# Design review: an antibody Fv against a DUF433 domain-containing protein

The target is a bacterial DUF433 domain-containing protein, and the sequence used may be one domain of it.

Target: MNLLDRIVVVPDVRFGKPCVRGTRITVGDVLGYLAGGMSEDEILQDFPQLERDDIRACLASRSRL

Starting Fv: VH: QVQLVQSGAEVKKPGSSVKVSCKASGGTKNKGAISWVRQAPGQGLEWMGWIIPSVGFTNYAQKFQGRVIITADESSNTAYMELNSLKSEDTAVYYCAKPPPKTKKVSRRDINLPLAIWGQGTMVTVSS VL: DIVLTQTPLSLPVSLGDQASISCRSSQSVLEGGGYSFLHWYLQKPGQSPKLLIYKVSNRDSGVPDRFSGSGSGTDFTLKISRVEAEDLGVYFCSQVDYGPRYTFGAGTKLELK

In silico complex, binder last:
């Protein structure tokens, strides 16, 4: 499964915003954490439902926009 | 306390490019996004974009897409904003700015944070 | 893009007056059950902007309690209970959207009559 398969849109979840598969955490949330100064390690510590490749998927999905 | 110190004023001709630097000092690490905001004389604030230096990811305002290049050198704690194809309308003070450091009041889980730390500004004048 | 409309653009006051500045968003700045990402800045003459209030109503460190922010949805207000000389300058509202991307209102100049 490639990196972008980790990002899904479910219409009734977070107003249809792209989320990490199996979570209610949006791509925008992850980018906001990074922009606010969290490291990838701190994100993974605070959100155990995420894997490092989920963070990378968020970055990759926004790079295509 | 983190301080942002910018490069000096510049005078440019139309059609040229300018590259403004923004060096972070103080604090232990240069975390989070560094934004660039400009202000034309007597006018309001206009966000241009940001970079997250640790991952090299950039986000640009649509108005500046294709003309602005924001980069960072993490080893020197310096971000750069390059604006190409300058016009007289680009005459402005250019600021770099950062979100607040994490504190008791600002949780590390907070997102979409304000711009709490601002550089002193760099005047760029574009004239014939 | 979200457009922020500030009113008034110029607000002449006498020292000691109460002042009220409005910021209206073209779209709601609330994200489904999340916090409002509406912030206020003050730019004094010859200075860089300074953060005043974040997330609608939270004063930044060192901001006097005569400053208060309120609002929700598309309508937000900054109030100054008793204007002092150090409060003069231009006030900007700003939003950070889901992207995160920043926009600013056009500014409100608080000045003496």
């Amino acid at each position: 499964m490639n990196l972008l398969d980790r990002i899904v849109v479910v219409p009734d979840v977070r107003f249809g915003k792209p989320c990490v598969r199996g979570t209610r955490i949006t791509v925008g949330d992850v980018l906001g954490y990074l922009a606010g100064g969290m490291s990838e390690d701190e994100i993974l510590q605070d959100f155990p439902q995420l894997e490092r490749d989920d963070i990378r998927a968020c970055l990759a999905s926004r790079s295509r926009l | 306390q983190v301080q942002l110190v910018q490069s000096g004023a510049e005078v440019k001709k139309p059609g040229s490019s300018v590259k403004v630097s923004c060096k972070a000092s103080g604090g232990t690490k240069n975390k989070g996004a560094i934004s660039w905001v400009r202000q034309a004389p007597g006018q309001g604030l206009e966000w241009m974009g940001w970079i997250i230096p640790s991952v090299g990811f950039t986000n640009y305002a649509q108005k500046f897409q294709g003309r602005v290049i924001i980069t960072a050198d993490e080893s020197s704690n310096t971000a750069y904003m390059e604006l190409n194809s300058l016009k007289s309308e680009d005459t402005a003070v250019y600021y770099c700015a950062k979100p607040p450091p994490k504190t008791k009041k600002v949780s590390r889980r907070d997102i979409n944070l304000p711009l709490a730390i601002w550089g002193q500004g760099t005047m760029v004048t574009v004239s014939s | 893009d979200i457009v922020l409309t500030q009113t008034p653009l110029s607000l002449p006051v006498s020292l000691g007056d109460q002042a009220s500045i409005s910021c209206r968003s073209s779209q709601s700045v609330l994200e489904g059950g999340g916090y409002s990402f509406l912030h206020w800045y003050l730019q004094k003459p010859g200075q860089s902007p300074k953060l005043l209030i974040y997330k609608v109503s939270n004063r930044d460190s060192g901001v006097p309690d005569r400053f208060s922010g309120s609002g929700s949805g598309t309508d937000f207000t900054l109030k100054i209970s008793r204007v002092e000389a150090e409060d003069l300058g231009v006030y900007f509202c700003s939003q950070v959207d889901y992207g995160p991307r920043y926009t600013f209102g056009a500014g409100t100049k608080l000045e003496l009559k």

The site centres on a glycine-rich helix, Gly28 to Gly36, followed by a turn through Gly37 and Met38. Acidic Glu42 and Asp46 lie on the next helix, Leu59 and Arg62 on the C-terminal helix, and Lys17 and Thr26 in loops.

Binder residues are marked HC (heavy chain) or LC (light chain), and unmarked residues belong to the target. Numbering is sequential along each chain rather than by an antibody scheme. All structures and binding outcomes here are computed, not measured.

## 1. HC I52V + LC Y98H

For HC I52V + LC Y98H, the predicted binding call is an improvement on the starting design. HC Val52 in CDR-H2 keeps the isoleucine's contacts with Leu34 and Ala35 despite being smaller. In CDR-L3, LC Tyr98 lies against Lys17, Thr26 and Gly28 and hydrogen-bonds to Thr26, whereas the histidine retains only Lys17. These contacts do not explain the gain. The mutant becomes the current lead.

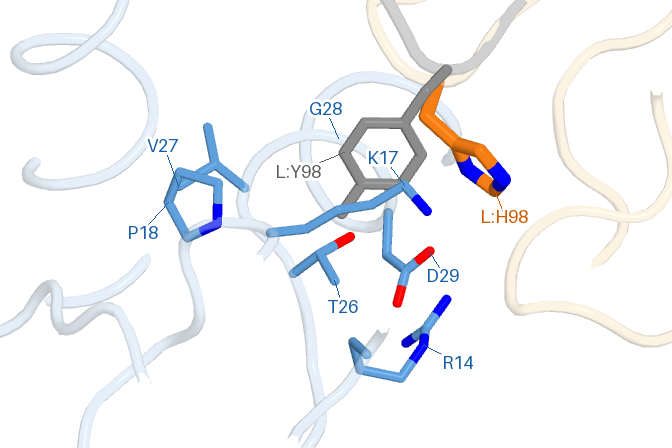
LC Y98H near Lys17, Thr26 and Gly28, with the old side chain in gray, the new one in orange and target residues in blue. Throughout, dashed lines are the polar contacts of just the one model drawn; the description keeps to bonds found in a majority of the models.

## 2. HC R108P + LC Y35F

The HC R108P + LC Y35F variant is predicted to lose much of its affinity. HC Arg108 in CDR-H3 rests against Met38 and Glu42 and forms salt bridges with Glu42 and Asp46. Proline keeps only Met38, and LC Arg101 ends up near the like-charged Arg62. LC position 35 in CDR-L1 makes no lasting contact as either residue. Losing the charge pairs while stiffening CDR-H3 may be the cost. The current lead stands.

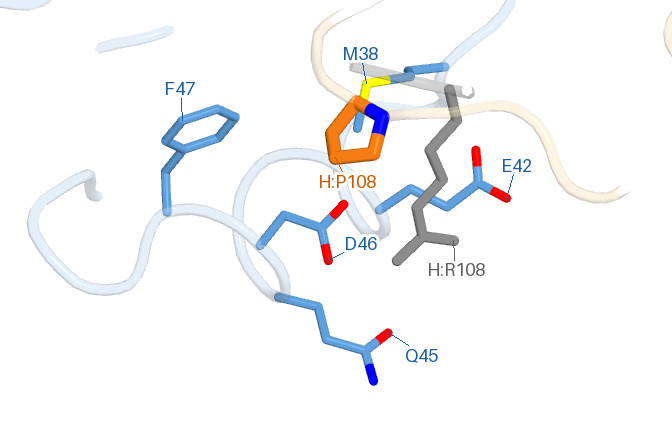
HC R108P beside Met38, Glu42 and Asp46.

## 3. HC V52W + HC R108D + LC P100M

With HC V52W + HC R108D + LC P100M, predicted binding comes out far weaker than for the current lead. The complex cannot be modelled reliably, so only the old contacts offer clues. Tryptophan may crowd Leu34 and Ala35, and aspartate would face acidic Glu42 and Asp46. Methionine replaces the compact LC Pro100 ring that fits against Leu31 and Gly32. Any of these could contribute, and none is kept.

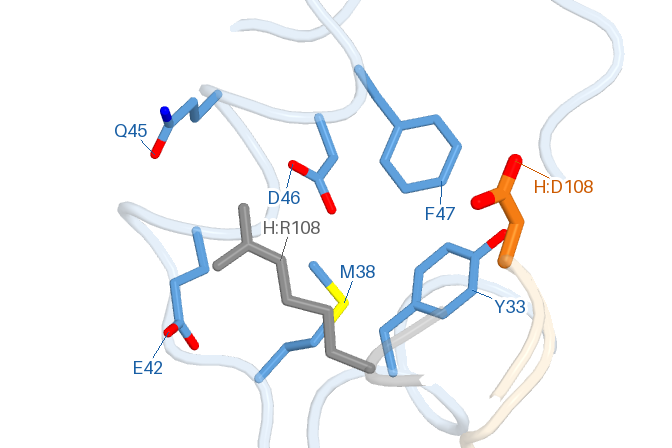
HC R108D near Glu42 and Asp46, with the mutant laid onto the earlier design's pose.

## 4. HC K31Y + HC L113S

The predicted call for HC K31Y + HC L113S is much weaker binding, and the mutant is dropped. In the current lead, HC Lys31 in CDR-H1 touches Gly37, and HC Leu113 in CDR-H3 grazes Gly36. The mutant has no dependable docking position. Such light contacts hardly account for the loss, though the leucine may also support its own loop.

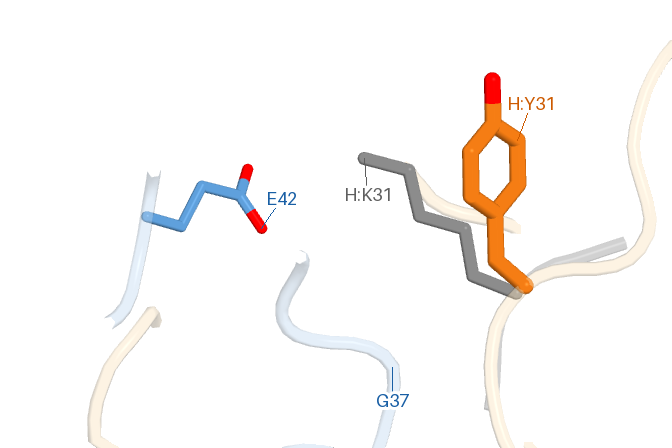
HC K31Y beside Gly37 and Glu42.

## 5. HC R108L + HC I111M

The HC R108L + HC I111M variant is expected to lose affinity. HC Leu108 gives up the arginine's contacts with Met38, Glu42 and Asp46 and only brushes Tyr33. HC Met111 skims Gly32 and Tyr33, where the branched isoleucine sits firmly. HC Arg109 also loses its salt bridge with Asp46. CDR-H3 appears to loosen without gaining a replacement contact, and the current lead stays.

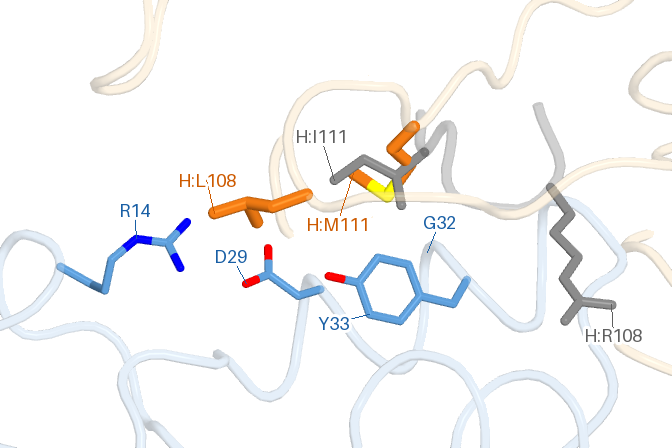
HC R108L + HC I111M near Gly32 and Tyr33, with the old binder laid onto the new pose.

## 6. HC P99D + HC K102R + LC H98Y

With HC P99D + HC K102R + LC H98Y, computed binding falls far below the current lead's, and its placement is uncertain. Before the changes, HC Pro99 and HC Lys102 in CDR-H3 lightly touch the stretch from Ala35 to Gly37, while LC His98 meets Lys17. The starting design binds in the model with LC Tyr98, so suspicion falls more on the HC changes. Aspartate could be costly beside a surface with no balancing charge. Nothing is carried forward.

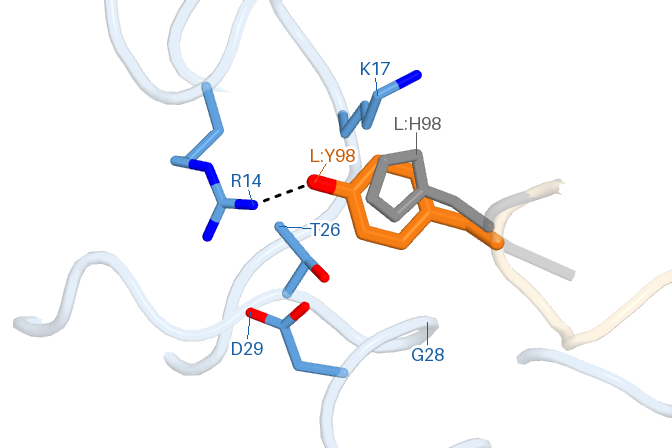
LC H98Y near Lys17, Thr26 and Gly28.

## 7. HC P99I + HC K102R + LC S36N

For HC P99I + HC K102R + LC S36N, the predicted call is sharply weakened binding. HC Ile99 presses closer to Gly36 than the proline does, and HC Arg102 stays loosely near Gly36 and Gly37. LC position 36 remains off the target. CDR-H2 gains contacts with Arg62, but HC Val52 leaves Leu34 and Ala35, and HC Val55 leaves Glu40. Replacing the proline may disturb how the neighbouring loops sit. The current lead is retained.

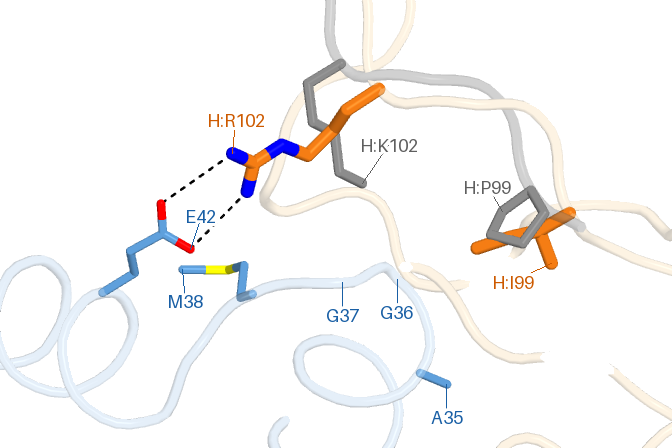
HC K102R + HC P99I along Ala35, Gly36 and Gly37.

## 8. HC K31N + LC P100S

The HC K31N + LC P100S variant is predicted to lose affinity and is set aside. HC Asn31 preserves the contact with Gly37, though without the lysine's charge. LC Ser100 makes only glancing contact with Gly28, Leu31, Gly32 and Ala35, where proline nestles against Leu31 and Gly32. A rigid, nonpolar ring probably suits this flat helix face better than a hydroxyl.

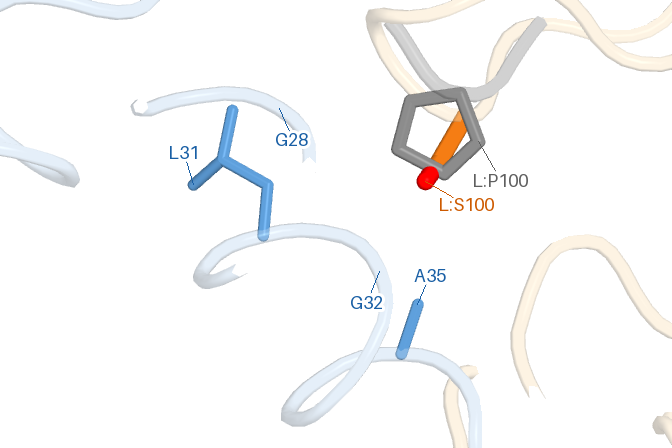
LC P100S facing Gly28, Leu31, Gly32 and Ala35.

## 9. HC R109D + HC N112T

With HC R109D + HC N112T, predicted binding comes out about equal to the current lead, which stays. HC Asp109 loses the arginine's salt bridge with Asp46, and HC position 112 has no stable contact either way. The pose shifts: HC Arg108 leaves Met38 and Glu42 and approaches the like-charged Arg14, while HC Lys102 and HC Val106 take up Met38. This suggests that other CDR-H3 contacts can substitute for those salt bridges.

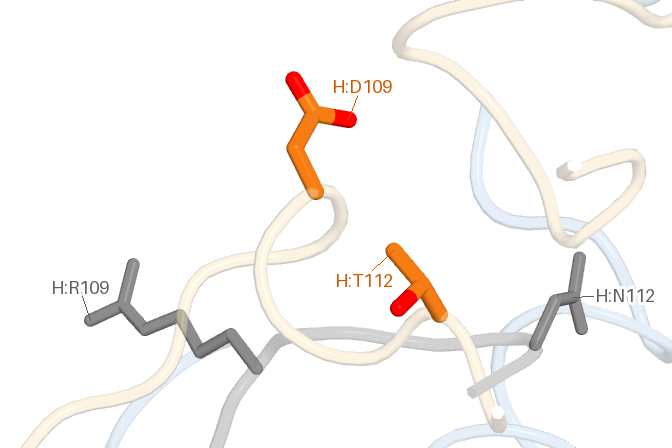
HC R109D + HC N112T, with the old binder laid onto the new pose and no target residue close enough to draw.

## 10. HC G32N + HC R109K + HC I111Q

The modelled call for HC G32N + HC R109K + HC I111Q is far weaker binding, with no trustworthy pose. HC Gly32 in CDR-H1 skirts Leu34 through Gly37, where asparagine may lack room. Glutamine makes HC position 111 polar opposite Gly32 and Tyr33. Lysine preserves the charge facing Asp46, making it the least likely cause. The mutant is discarded.

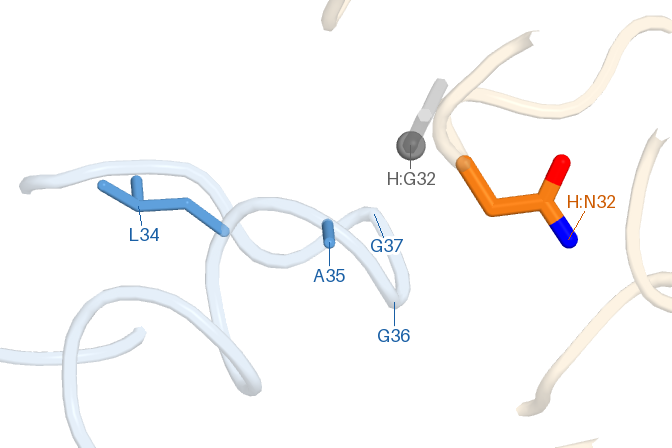
HC G32N beside Leu34, Ala35, Gly36 and Gly37.

## 11. HC V55A + HC F57M

The HC V55A + HC F57M variant is predicted to lose affinity heavily, and its position on the target is unresolved. In CDR-H2, HC Val55 contacts Glu40 and Leu59, while HC Phe57 spans Leu31, Leu59, Arg62 and Ser63. The replacements remain nonpolar, so the loss may reflect reduced bulk and the missing flat ring. The current lead is unchanged.

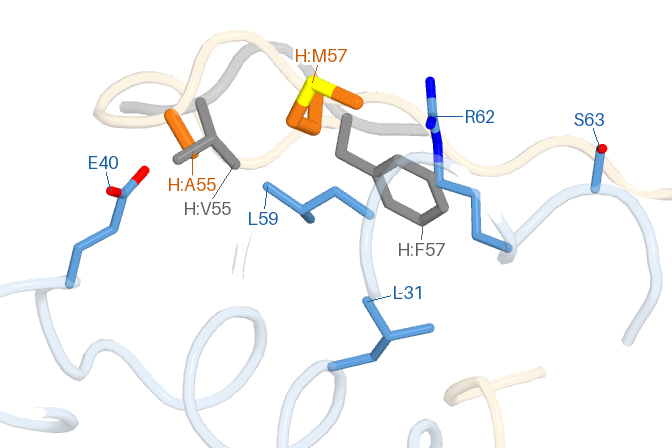
HC V55A + HC F57M near Leu31, Glu40, Leu59 and Arg62.

## 12. HC F57E + LC G99L

With HC F57E + LC G99L, expected binding is far weaker, and no reliable complex emerges. Glutamate could in principle pair with Arg62, but it replaces the ring covering Leu31 and Leu59 with a charge. Leucine adds greasy bulk in CDR-L3, where the LC Gly99 backbone hydrogen-bonds to Arg62. Their effects cannot be separated, and neither change is kept.

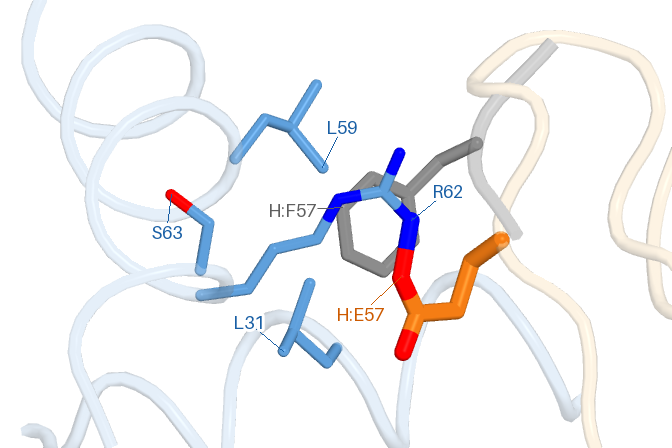
HC F57E among Leu31, Leu59, Arg62 and Ser63.

## 13. HC P99I + HC R109Q

For HC P99I + HC R109Q, the predicted call is greatly weakened binding, so the current lead holds. HC Ile99 again meets Gly36, and HC Gln109 drops the salt bridge with Asp46. As in mutant 7, HC Val52 loses Leu34 and HC Val55 loses Glu40. Since mutant 9 tolerates losing the same salt bridge, the proline replacement is the likelier cause.

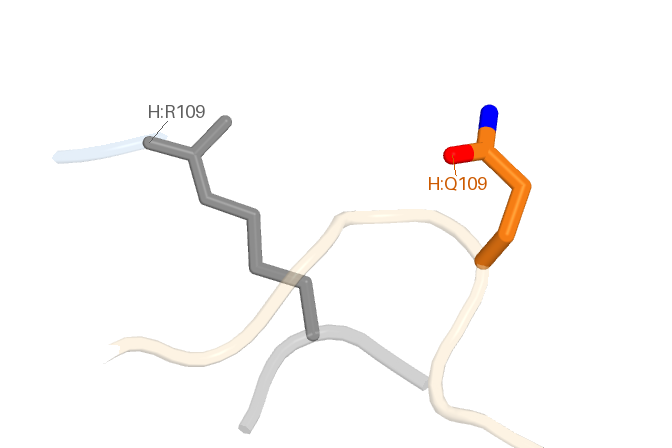
HC R109Q, with the old binder laid onto the new pose and no target residue within drawing range.

## 14. LC G32N + LC G99D

The LC G32N + LC G99D variant is predicted to gain affinity. LC Asp99 keeps the backbone hydrogen bond to Arg62 and adds a salt bridge with it. LC Asn32 in CDR-L1 merely trades a faint contact with Phe15 for one with Arg24. A short acid complementing Arg62 is the more plausible source of the gain, although it is not tested alone. This mutant becomes the current lead.

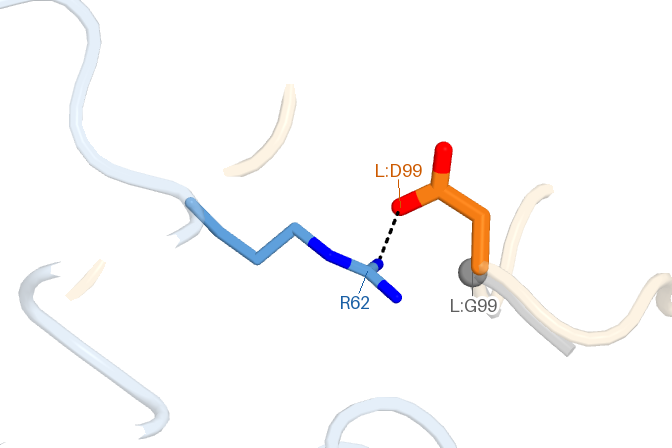
LC G99D beside Arg62.

## 15. HC G32A + LC N32S + LC R101L

With HC G32A + LC N32S + LC R101L, predicted binding comes out weaker than for the current lead. HC Ala32 bears directly on Gly36, where glycine only skims the end of the helix. LC Ser32 loses the faint Arg24 contact, and LC position 101 has no consistent contact before or after. Together with mutant 10, this hints that HC position 32 has little room for a side chain. The changes are dropped.

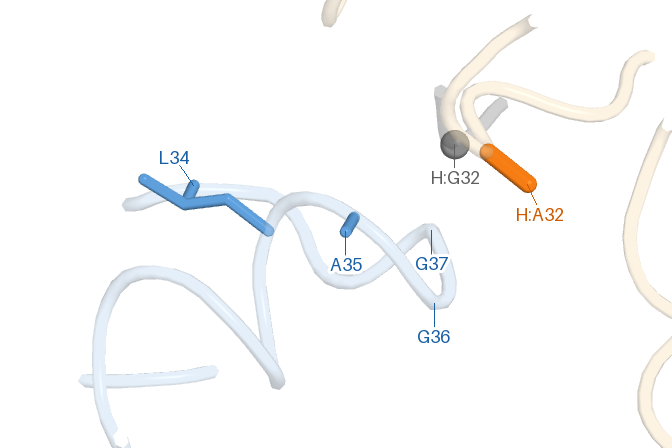
HC G32A next to Leu34, Ala35, Gly36 and Gly37.

## 16. HC R108G + LC G34P + LC Y35F

The predicted call for HC R108G + LC G34P + LC Y35F is improved binding, and it becomes the current lead. HC Gly108 trades the arginine's salt bridges for a backbone hydrogen bond with Asp46, which HC Arg109 releases. CDR-L1 now reaches the central helix: LC Pro34 meets Asp29, and LC Phe35 covers Asp29, Gly32 and Tyr33. HC Ile111 moves from Gly32 to Gly36 and Met38, and HC Asn59 hydrogen-bonds to Arg62.

LC Phe35 does not engage in mutant 2, so its role seems to depend on its surroundings. Glycine may let CDR-H3 make room while proline positions CDR-L1.

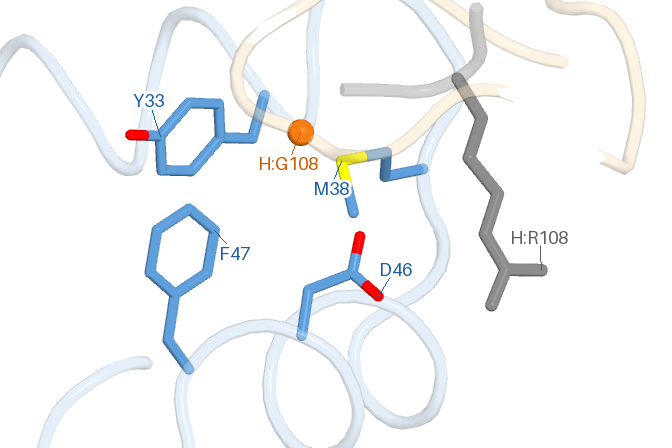
HC R108G near Tyr33, Met38, Asp46 and Phe47, with the old binder laid onto the new pose.

## 17. HC P100L + LC P34N

The HC P100L + LC P34N variant is expected to lose affinity and is not kept. HC Leu100 loses the proline's slight contact with Gly36, and LC Asn34 only brushes Arg14 and Asp29. Farther away, HC Lys102 leaves Gly37 and Met38, and HC Asn59 loses its hydrogen bond to Arg62. One or both prolines may be holding their loops in shape.

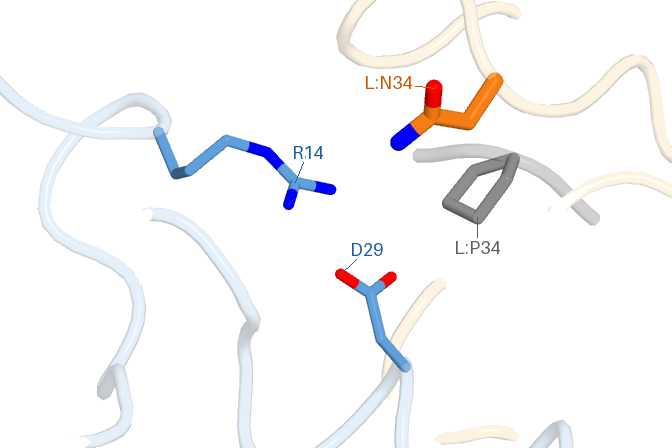
LC P34N near Arg14 and Asp29.

## What the predictions favor

The best design is mutant 16, with a confidently modelled interface and predicted binding far stronger than at the start. It carries HC I52V + HC R108G + LC G32N + LC G34P + LC Y35F + LC Y98H + LC G99D.

Final Fv: VH: QVQLVQSGAEVKKPGSSVKVSCKASGGTKNKGAISWVRQAPGQGLEWMGWIVPSVGFTNYAQKFQGRVIITADESSNTAYMELNSLKSEDTAVYYCAKPPPKTKKVSGRDINLPLAIWGQGTMVTVSS VL: DIVLTQTPLSLPVSLGDQASISCRSSQSVLENGPFSFLHWYLQKPGQSPKLLIYKVSNRDSGVPDRFSGSGSGTDFTLKISRVEAEDLGVYFCSQVDHDPRYTFGAGTKLELK

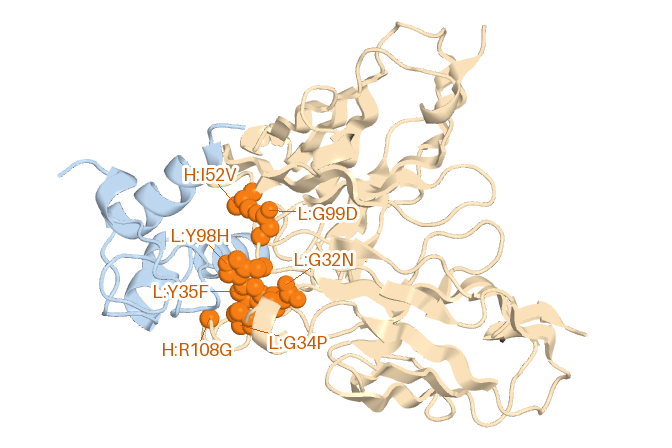
The final complex, with the target in pale blue, the binder in pale orange and side chains that differ from the start as orange spheres.

Because every mutant combines changes, preferences at single positions are inferences. The predictions favor close, mostly nonpolar cover of the central helix. HC Val52 meets Leu34, HC Trp50 and HC Leu113 meet Ala35, and HC Ala33 hydrogen-bonds to Ala35 backbone to backbone. Branched HC Ile111 and the rings of LC Pro34, LC Phe35 and LC Pro100 extend that cover, while aromatic HC Phe57 spans Leu31, Leu59 and Arg62.

Around the rim, the models favor an acid at LC position 99 and an amide at HC position 59 for Arg62, and HC Lys102 for Glu42. LC His98 lies against Lys17 and hydrogen-bonds to Thr26. Salt bridges from HC positions 108 and 109 appear dispensable when other contacts replace them, as with HC Gly108 and the CDR-L1 changes.

The predictions disfavor side chains at HC position 32, large bulk at HC position 52, and polar replacements for HC Ile111 or LC Pro100. They also argue against replacing HC Phe57 or the prolines at HC positions 99 and 100 and LC position 34.